# A nanobody against a DUF1330 domain-containing protein

The target is a DUF1330 domain-containing protein from an unclassified member of the Paracoccaceae, and the sequence used may represent one domain of it. The modelled site is a helix face rich in alanine, together with neighbouring strands and loops.

Target sequence: MSKVVCIVTYKEITDQAKLAAYAAMAPATVEKYGGQFLARGYPVALRESGQQERTVVGIWESIDVALQWYESPEYKECLEVLGDGALHDIKFLDHI

Starting nanobody sequence: EVQLVESGGGLVQAGGSLRLSCVASGIVGRMDFLAWYRQPPGNERDWVATINGDKTDYADSVKGRFTVSRDNAKNTLYLQMNSLEPEDTATYYCWDVDLNIWGQGTLVTVSS

Predicted structure:
Amino acid sequence: MSKVVCIVTYKEITDQAKLAAYAAMAPATVEKYGGQFLARGYPVALRESGQQERTVVGIWESIDVALQWYESPEYKECLEVLGDGALHDIKFLDHI
Amino acid sequence: EVQLVESGGGLVQAGGSLRLSCVASGIVGRMDFLAWYRQPPGNERDWVATINGDKTDYADSVKGRFTVSRDNAKNTLYLQMNSLEPEDTATYYCWDVDLNIWGQGTLVTVSS
């Protein structure tokens, strides 16, 4: 099975305190389930229709492992903490 | 190893101003997601302000009086506190959200 790359962009942030609480908890859940961060922060350069959106990129050994993380009780707790504080755009792609 | 150190706290009379600094050492890259919290005596830590990329946000109790800013060249987060009130008395902490690292705090005492 191929590795997968998870790309998260924050389309809307409406509560910085909720987002901060989420961001402090979520990395540990990624690591627990075998994910690794490749990038995290704001674009250092933009081209074309690029948006200045907070973006997180992680890598997983497989889609099955990535979805095990996403559907985990630990990550669901993180999503409850986030609540309506931000709107995620989450995509998983095969790593080449 | 990354460490955060706050400074600039002290005793100030009501209506006065203070500027807090939070200096990061050992950081590589940008400080994009940072916050100020405060812990009043005998109470829990309360959110004060956040800077996330170019966006800032504030607790209602400090809006219009406090300003958060960042100087990435100096790896420093600032909190400008104006029109201080006795209720602002607390230990103030900076937090690097992505690294989940807190400073040790700096005490602000506002006397009437």

Residues are numbered sequentially along each chain, without an antibody numbering scheme. All structures and outcomes here are computed predictions, and none is measured in a laboratory.

At the start, the binder's F33, W95 and V97 cover the helix around target A20, while its T50, N52 and D57 gather at target Q16. Binder D32 hydrogen-bonds to the backbone of target Y42, and binder D98 forms a salt bridge with target R54.

## CDR2 between target Q16 and Y42

When N52M and K55Y are introduced in the first step, the predicted complex is weaker than the starting one. N52 hydrogen-bonds to target Q16 and Y42, whereas methionine rests against target L19. Y55 leans on Q16, which the lysine only grazes. The pose shifts, and binder F33, W47 and D57 lose helix contacts. Neither mutation can be blamed separately, and both are dropped.

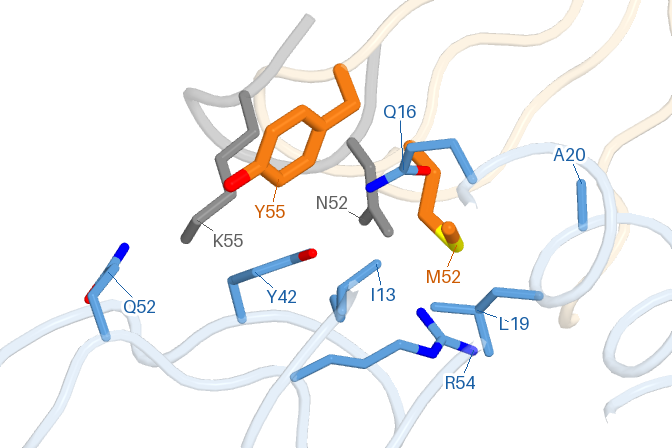
N52M and K55Y near target Q16, L19 and Y42, with old side chains in gray, new ones in orange and target residues in blue. These views use one predicted model apiece and draw its polar contacts as dashes; the text counts only contacts that most of the models share.

The N52L variant is predicted to gain affinity and becomes the best design so far. Leucine gives up the asparagine's hydrogen bonds but stays against target Q16 and Y42 and also reaches I13. Binder T50 now hydrogen-bonds to Q16. A branched nonpolar side chain seems to suit this spot, with a neighbour satisfying the glutamine's amide.

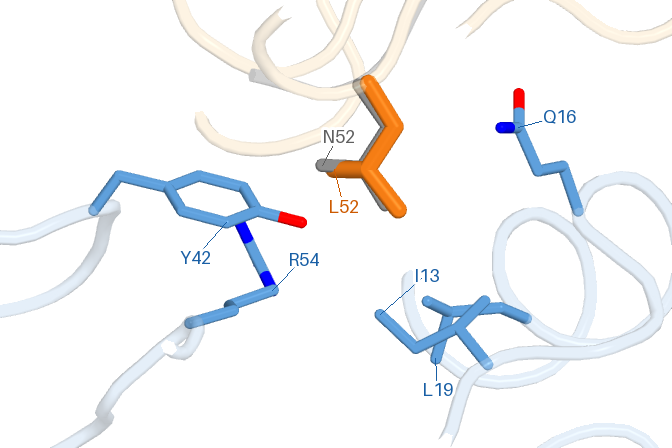
N52L among target I13, Q16, L19 and Y42.

## The helix face and the residues around it

Predicted affinity after F33Y stands far below that of the best design so far. In CDR1, F33 lies against target L19 and A20. Tyrosine hydrogen-bonds to the A20 backbone and contacts L19 and R54, but binder T50 loses its bond to Q16, L52 leaves Q16, and V97 leaves A20. Accommodating the hydroxyl apparently costs more than its bond returns, and the mutation is set aside.

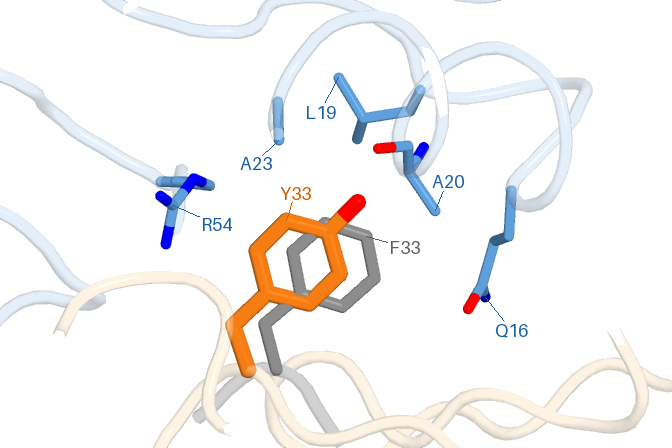
F33Y beside target L19, A20 and R54.

Introducing F33Y together with T50S raises predicted affinity, and both join L52 in the best design so far. Y33 keeps the phenylalanine's contacts with target L19 and A20 and adds hydrogen bonds to the Q16 and A20 backbone. S50 bonds to Q16 without pressing against it as threonine does, and binder framework residue W47 gains contact with Q16. Only T50S separates this variant from the previous one, which suggests that removing a methyl group lets the interface accommodate tyrosine.

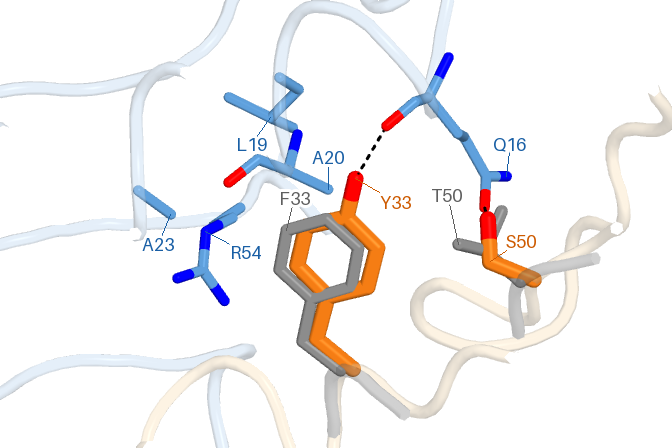
F33Y and T50S with target Q16, L19 and A20.

The binder with S50R and W95I is predicted to underperform the best design so far by a wide margin. It replaces the serine that bonds to target Q16 and the CDR3 tryptophan that covers target A20 and A24. No reliable arrangement emerges, so the new contacts are unknown. Crowding by arginine and loss of the broad ring over the alanines are both plausible causes.

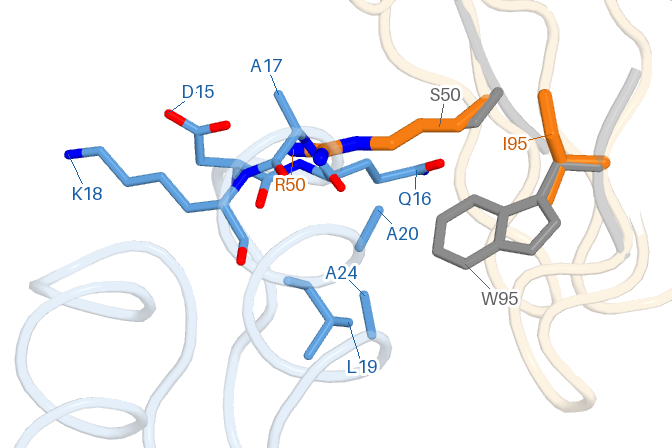
S50R and W95I, laid onto the earlier design's pose, near target Q16, A20 and A24.

The Y33L and L52K variant shows much poorer predicted binding and cannot be placed on the target with confidence. Leucine cannot make the tyrosine's hydrogen bonds to the helix backbone, and lysine would bring a charge to where L52 meets target I13 and Y42. Either could contribute.

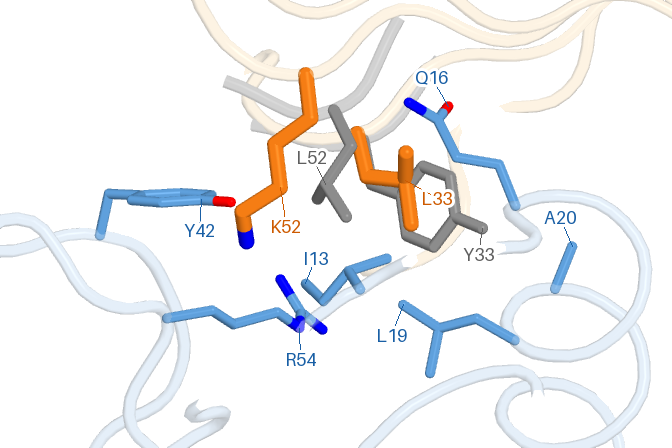
Y33L and L52K, superimposed on the earlier design's pose, with target I13, Q16, A20 and Y42.

## Target Q16 and the flank around Y42

When S50N is introduced, the modelled complex is much weaker. Asparagine retains a hydrogen bond to target Q16 and presses against it, while binder W47 loses its Q16 contact. The larger side chain may crowd the glutamine, so keeping the bond is evidently not enough.

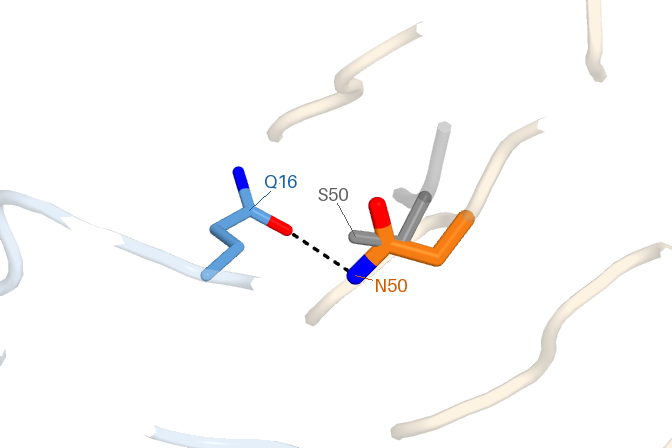
S50N next to target Q16.

The L52D and D98V variant is expected to lose much of its affinity, and its position on the target is uncertain. Aspartate would put a charge where leucine contacts target I13, Q16 and Y42. Valine removes the carboxylate that, in the best design so far, pairs with target R40 and R54. Both look chemically unfavorable, but their effects cannot be separated.

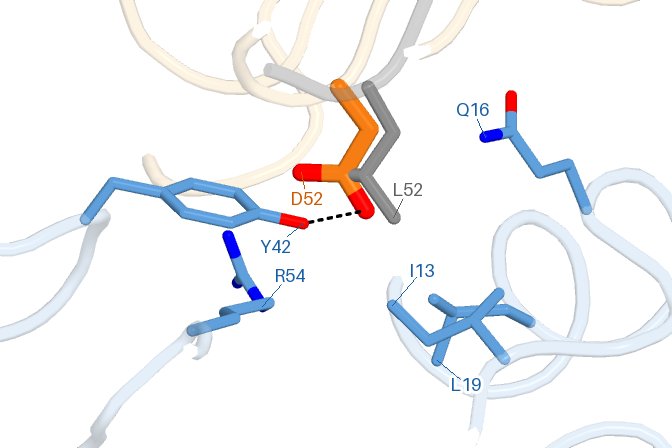
L52D with target I13, Q16 and Y42.

Computed affinity after L52Y falls far below that of the best design so far. Tyrosine touches target I13, Q16 and Y42, just as leucine does. However, binder Y33 trades its bonds to the helix backbone for a different bond to Q16 and loses contact with A20. The larger ring probably exacts its cost by disturbing this neighbour.

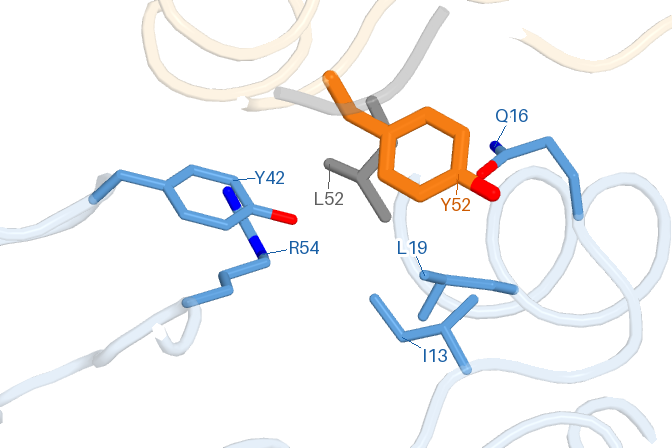
L52Y beside target I13, Q16, L19 and Y42.

Introducing D32E and G53N leaves predicted affinity about the same, and the pair is not carried forward. Glutamate preserves the aspartate's contact and backbone bond with target Y42 and also reaches G41. N53 settles against Y42, which glycine only brushes. Binder D98 meanwhile loses its salt bridge to target R40, perhaps offsetting these gains.

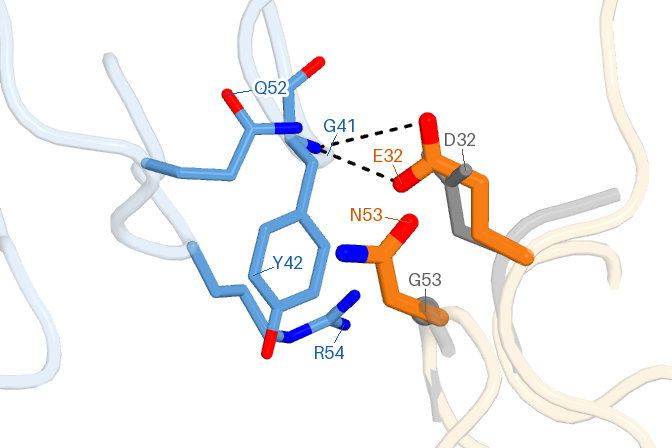
D32E and G53N near target G41 and Y42.

## CDR1 and CDR2 along the helix

The binder with Y33L and L52I is predicted to underperform the best design so far. L33 touches target R54 in place of the tyrosine's contacts and bonds along the helix. I52 keeps target Q16 and Y42 but exchanges I13 for L19. Although binder V97 gains target A23, this seems too little to compensate.

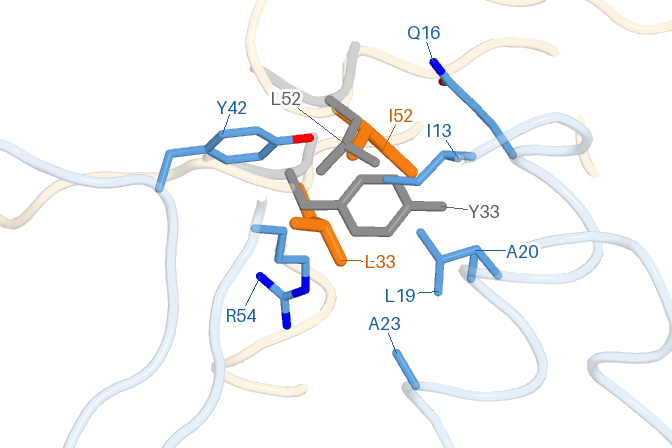
Y33L and L52I with target I13, L19, Y42 and R54.

The K55T and D57F variant shows far poorer computed binding. The backbone of K55 hydrogen-bonds to target Q16, whereas T55 makes no lasting contact. F57 still touches Q16 and removes a negative charge near target D15, but forfeits the aspartate's bond to the Q16 backbone. Binder Y33 also loses its bond to that backbone, and L52 loses contact with Q16. The polar network appears to be worth more than relief from repulsion.

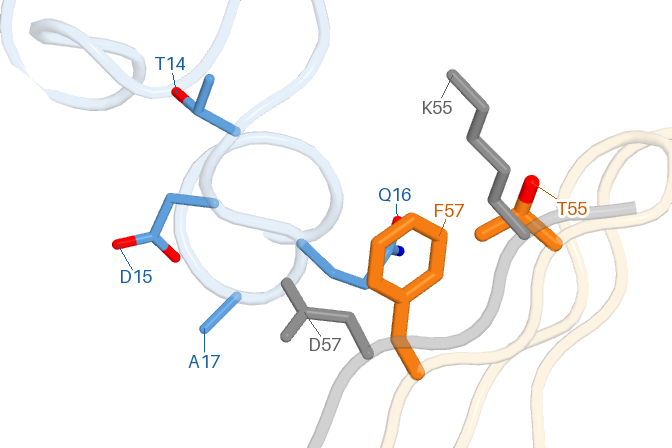
K55T and D57F beside target D15, Q16 and A17.

With S50L, the predicted complex is much weaker. Leucine touches target Q16 and A17 but cannot replace the serine's hydrogen bond. Binder W47 loses its contact with Q16, and K55 its backbone bond. As with asparagine, added bulk seems to unsettle the residues around the glutamine.

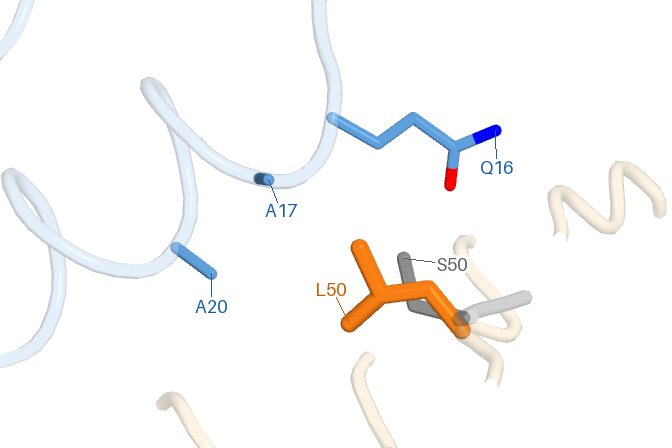
S50L near target Q16, A17 and A20.

The S50G and L52Y variant is expected to suffer a large loss of affinity. Glycine offers nothing in place of the serine's bond to target Q16, and Y52 keeps I13 and Q16 but loses Y42. The bonds from binder Y33 and K55 to Q16 also disappear. L52Y already fares badly alone, and making room at position 50 does not rescue it.

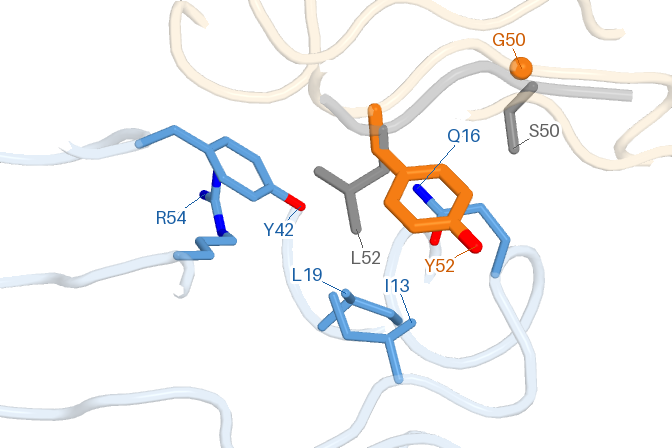
S50G and L52Y with target I13, Q16 and Y42.

Predicted affinity after D32Y and L52F stands below that of the best design so far. Y32 touches target Y42 without the aspartate's bond to its backbone. F52 stays on Q16 but moves from I13 and Y42 to L19 and A20. Binder Y33 loses its helix backbone bonds and meets target G41, Y42 and R54, suggesting that the rings at 33 and 52 compete for the same surface.

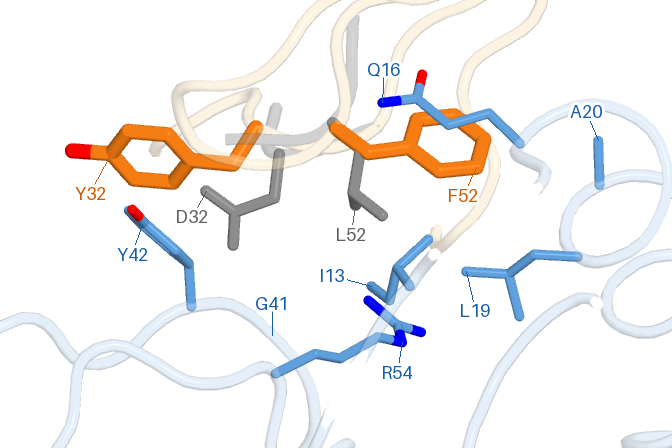
D32Y and L52F among target L19, A20, G41 and Y42.

Introducing Y33F and L99E raises predicted affinity, and both are kept. Phenylalanine stays against target L19 and A20 without the tyrosine's hydrogen bonds, so those bonds are dispensable in this setting. Position 99, in CDR3, has no persistent target contact as either leucine or glutamate. The contacts do not explain the gain, and neither mutation can be credited alone.

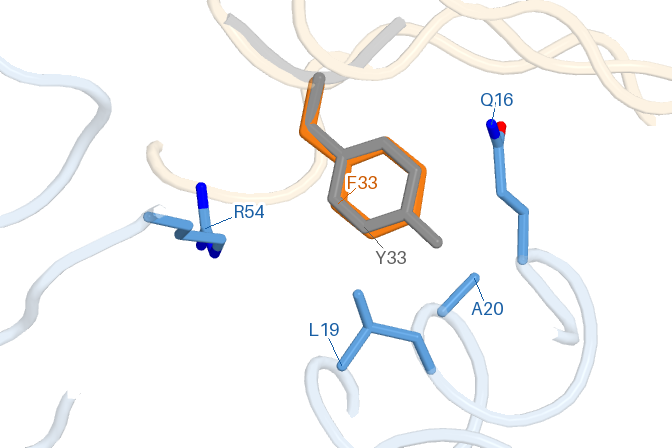
Y33F beside target Q16, L19 and A20.

## The interface as a whole

The best design overall carries T50S, N52L and L99E, with position 33 back to phenylalanine. Its interface is modelled with confidence, and its predicted binding is far better than that of the starting nanobody.

Final sequence: EVQLVESGGGLVQAGGSLRLSCVASGIVGRMDFLAWYRQPPGNERDWVASILGDKTDYADSVKGRFTVSRDNAKNTLYLQMNSLEPEDTATYYCWDVDENIWGQGTLVTVSS

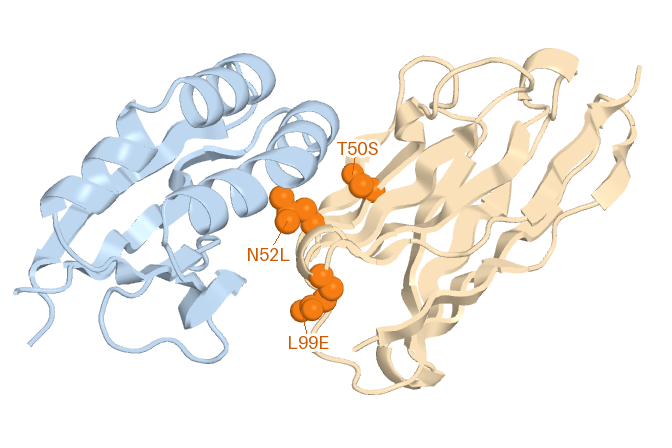
The final complex, with the target in pale blue, the binder in pale orange and side chains that differ from the start as orange spheres.

The predictions favor a binder that surrounds target Q16 without crowding it. A small hydroxyl side chain at binder position 50, the backbone of K55 and an aspartate at 57 supply hydrogen bonds, with W47 alongside. Leucine is the preferred residue tried at 52, spanning target I13, Q16 and Y42. Aromatic rings at binder 33 and 95 cover the helix at L19, A20 and A24. On the flank, an acidic residue at binder 32 bonds to the target Y42 backbone, and binder D98 pairs with target R40 and R54.

The predictions most clearly disfavor asparagine or leucine at 50, tyrosine at 52, and tyrosine at 33 while 50 remains threonine. Evidence from paired mutations, which is less certain, also argues against a charge at 52, leucine at 33, and giving up D57, W95 or D98.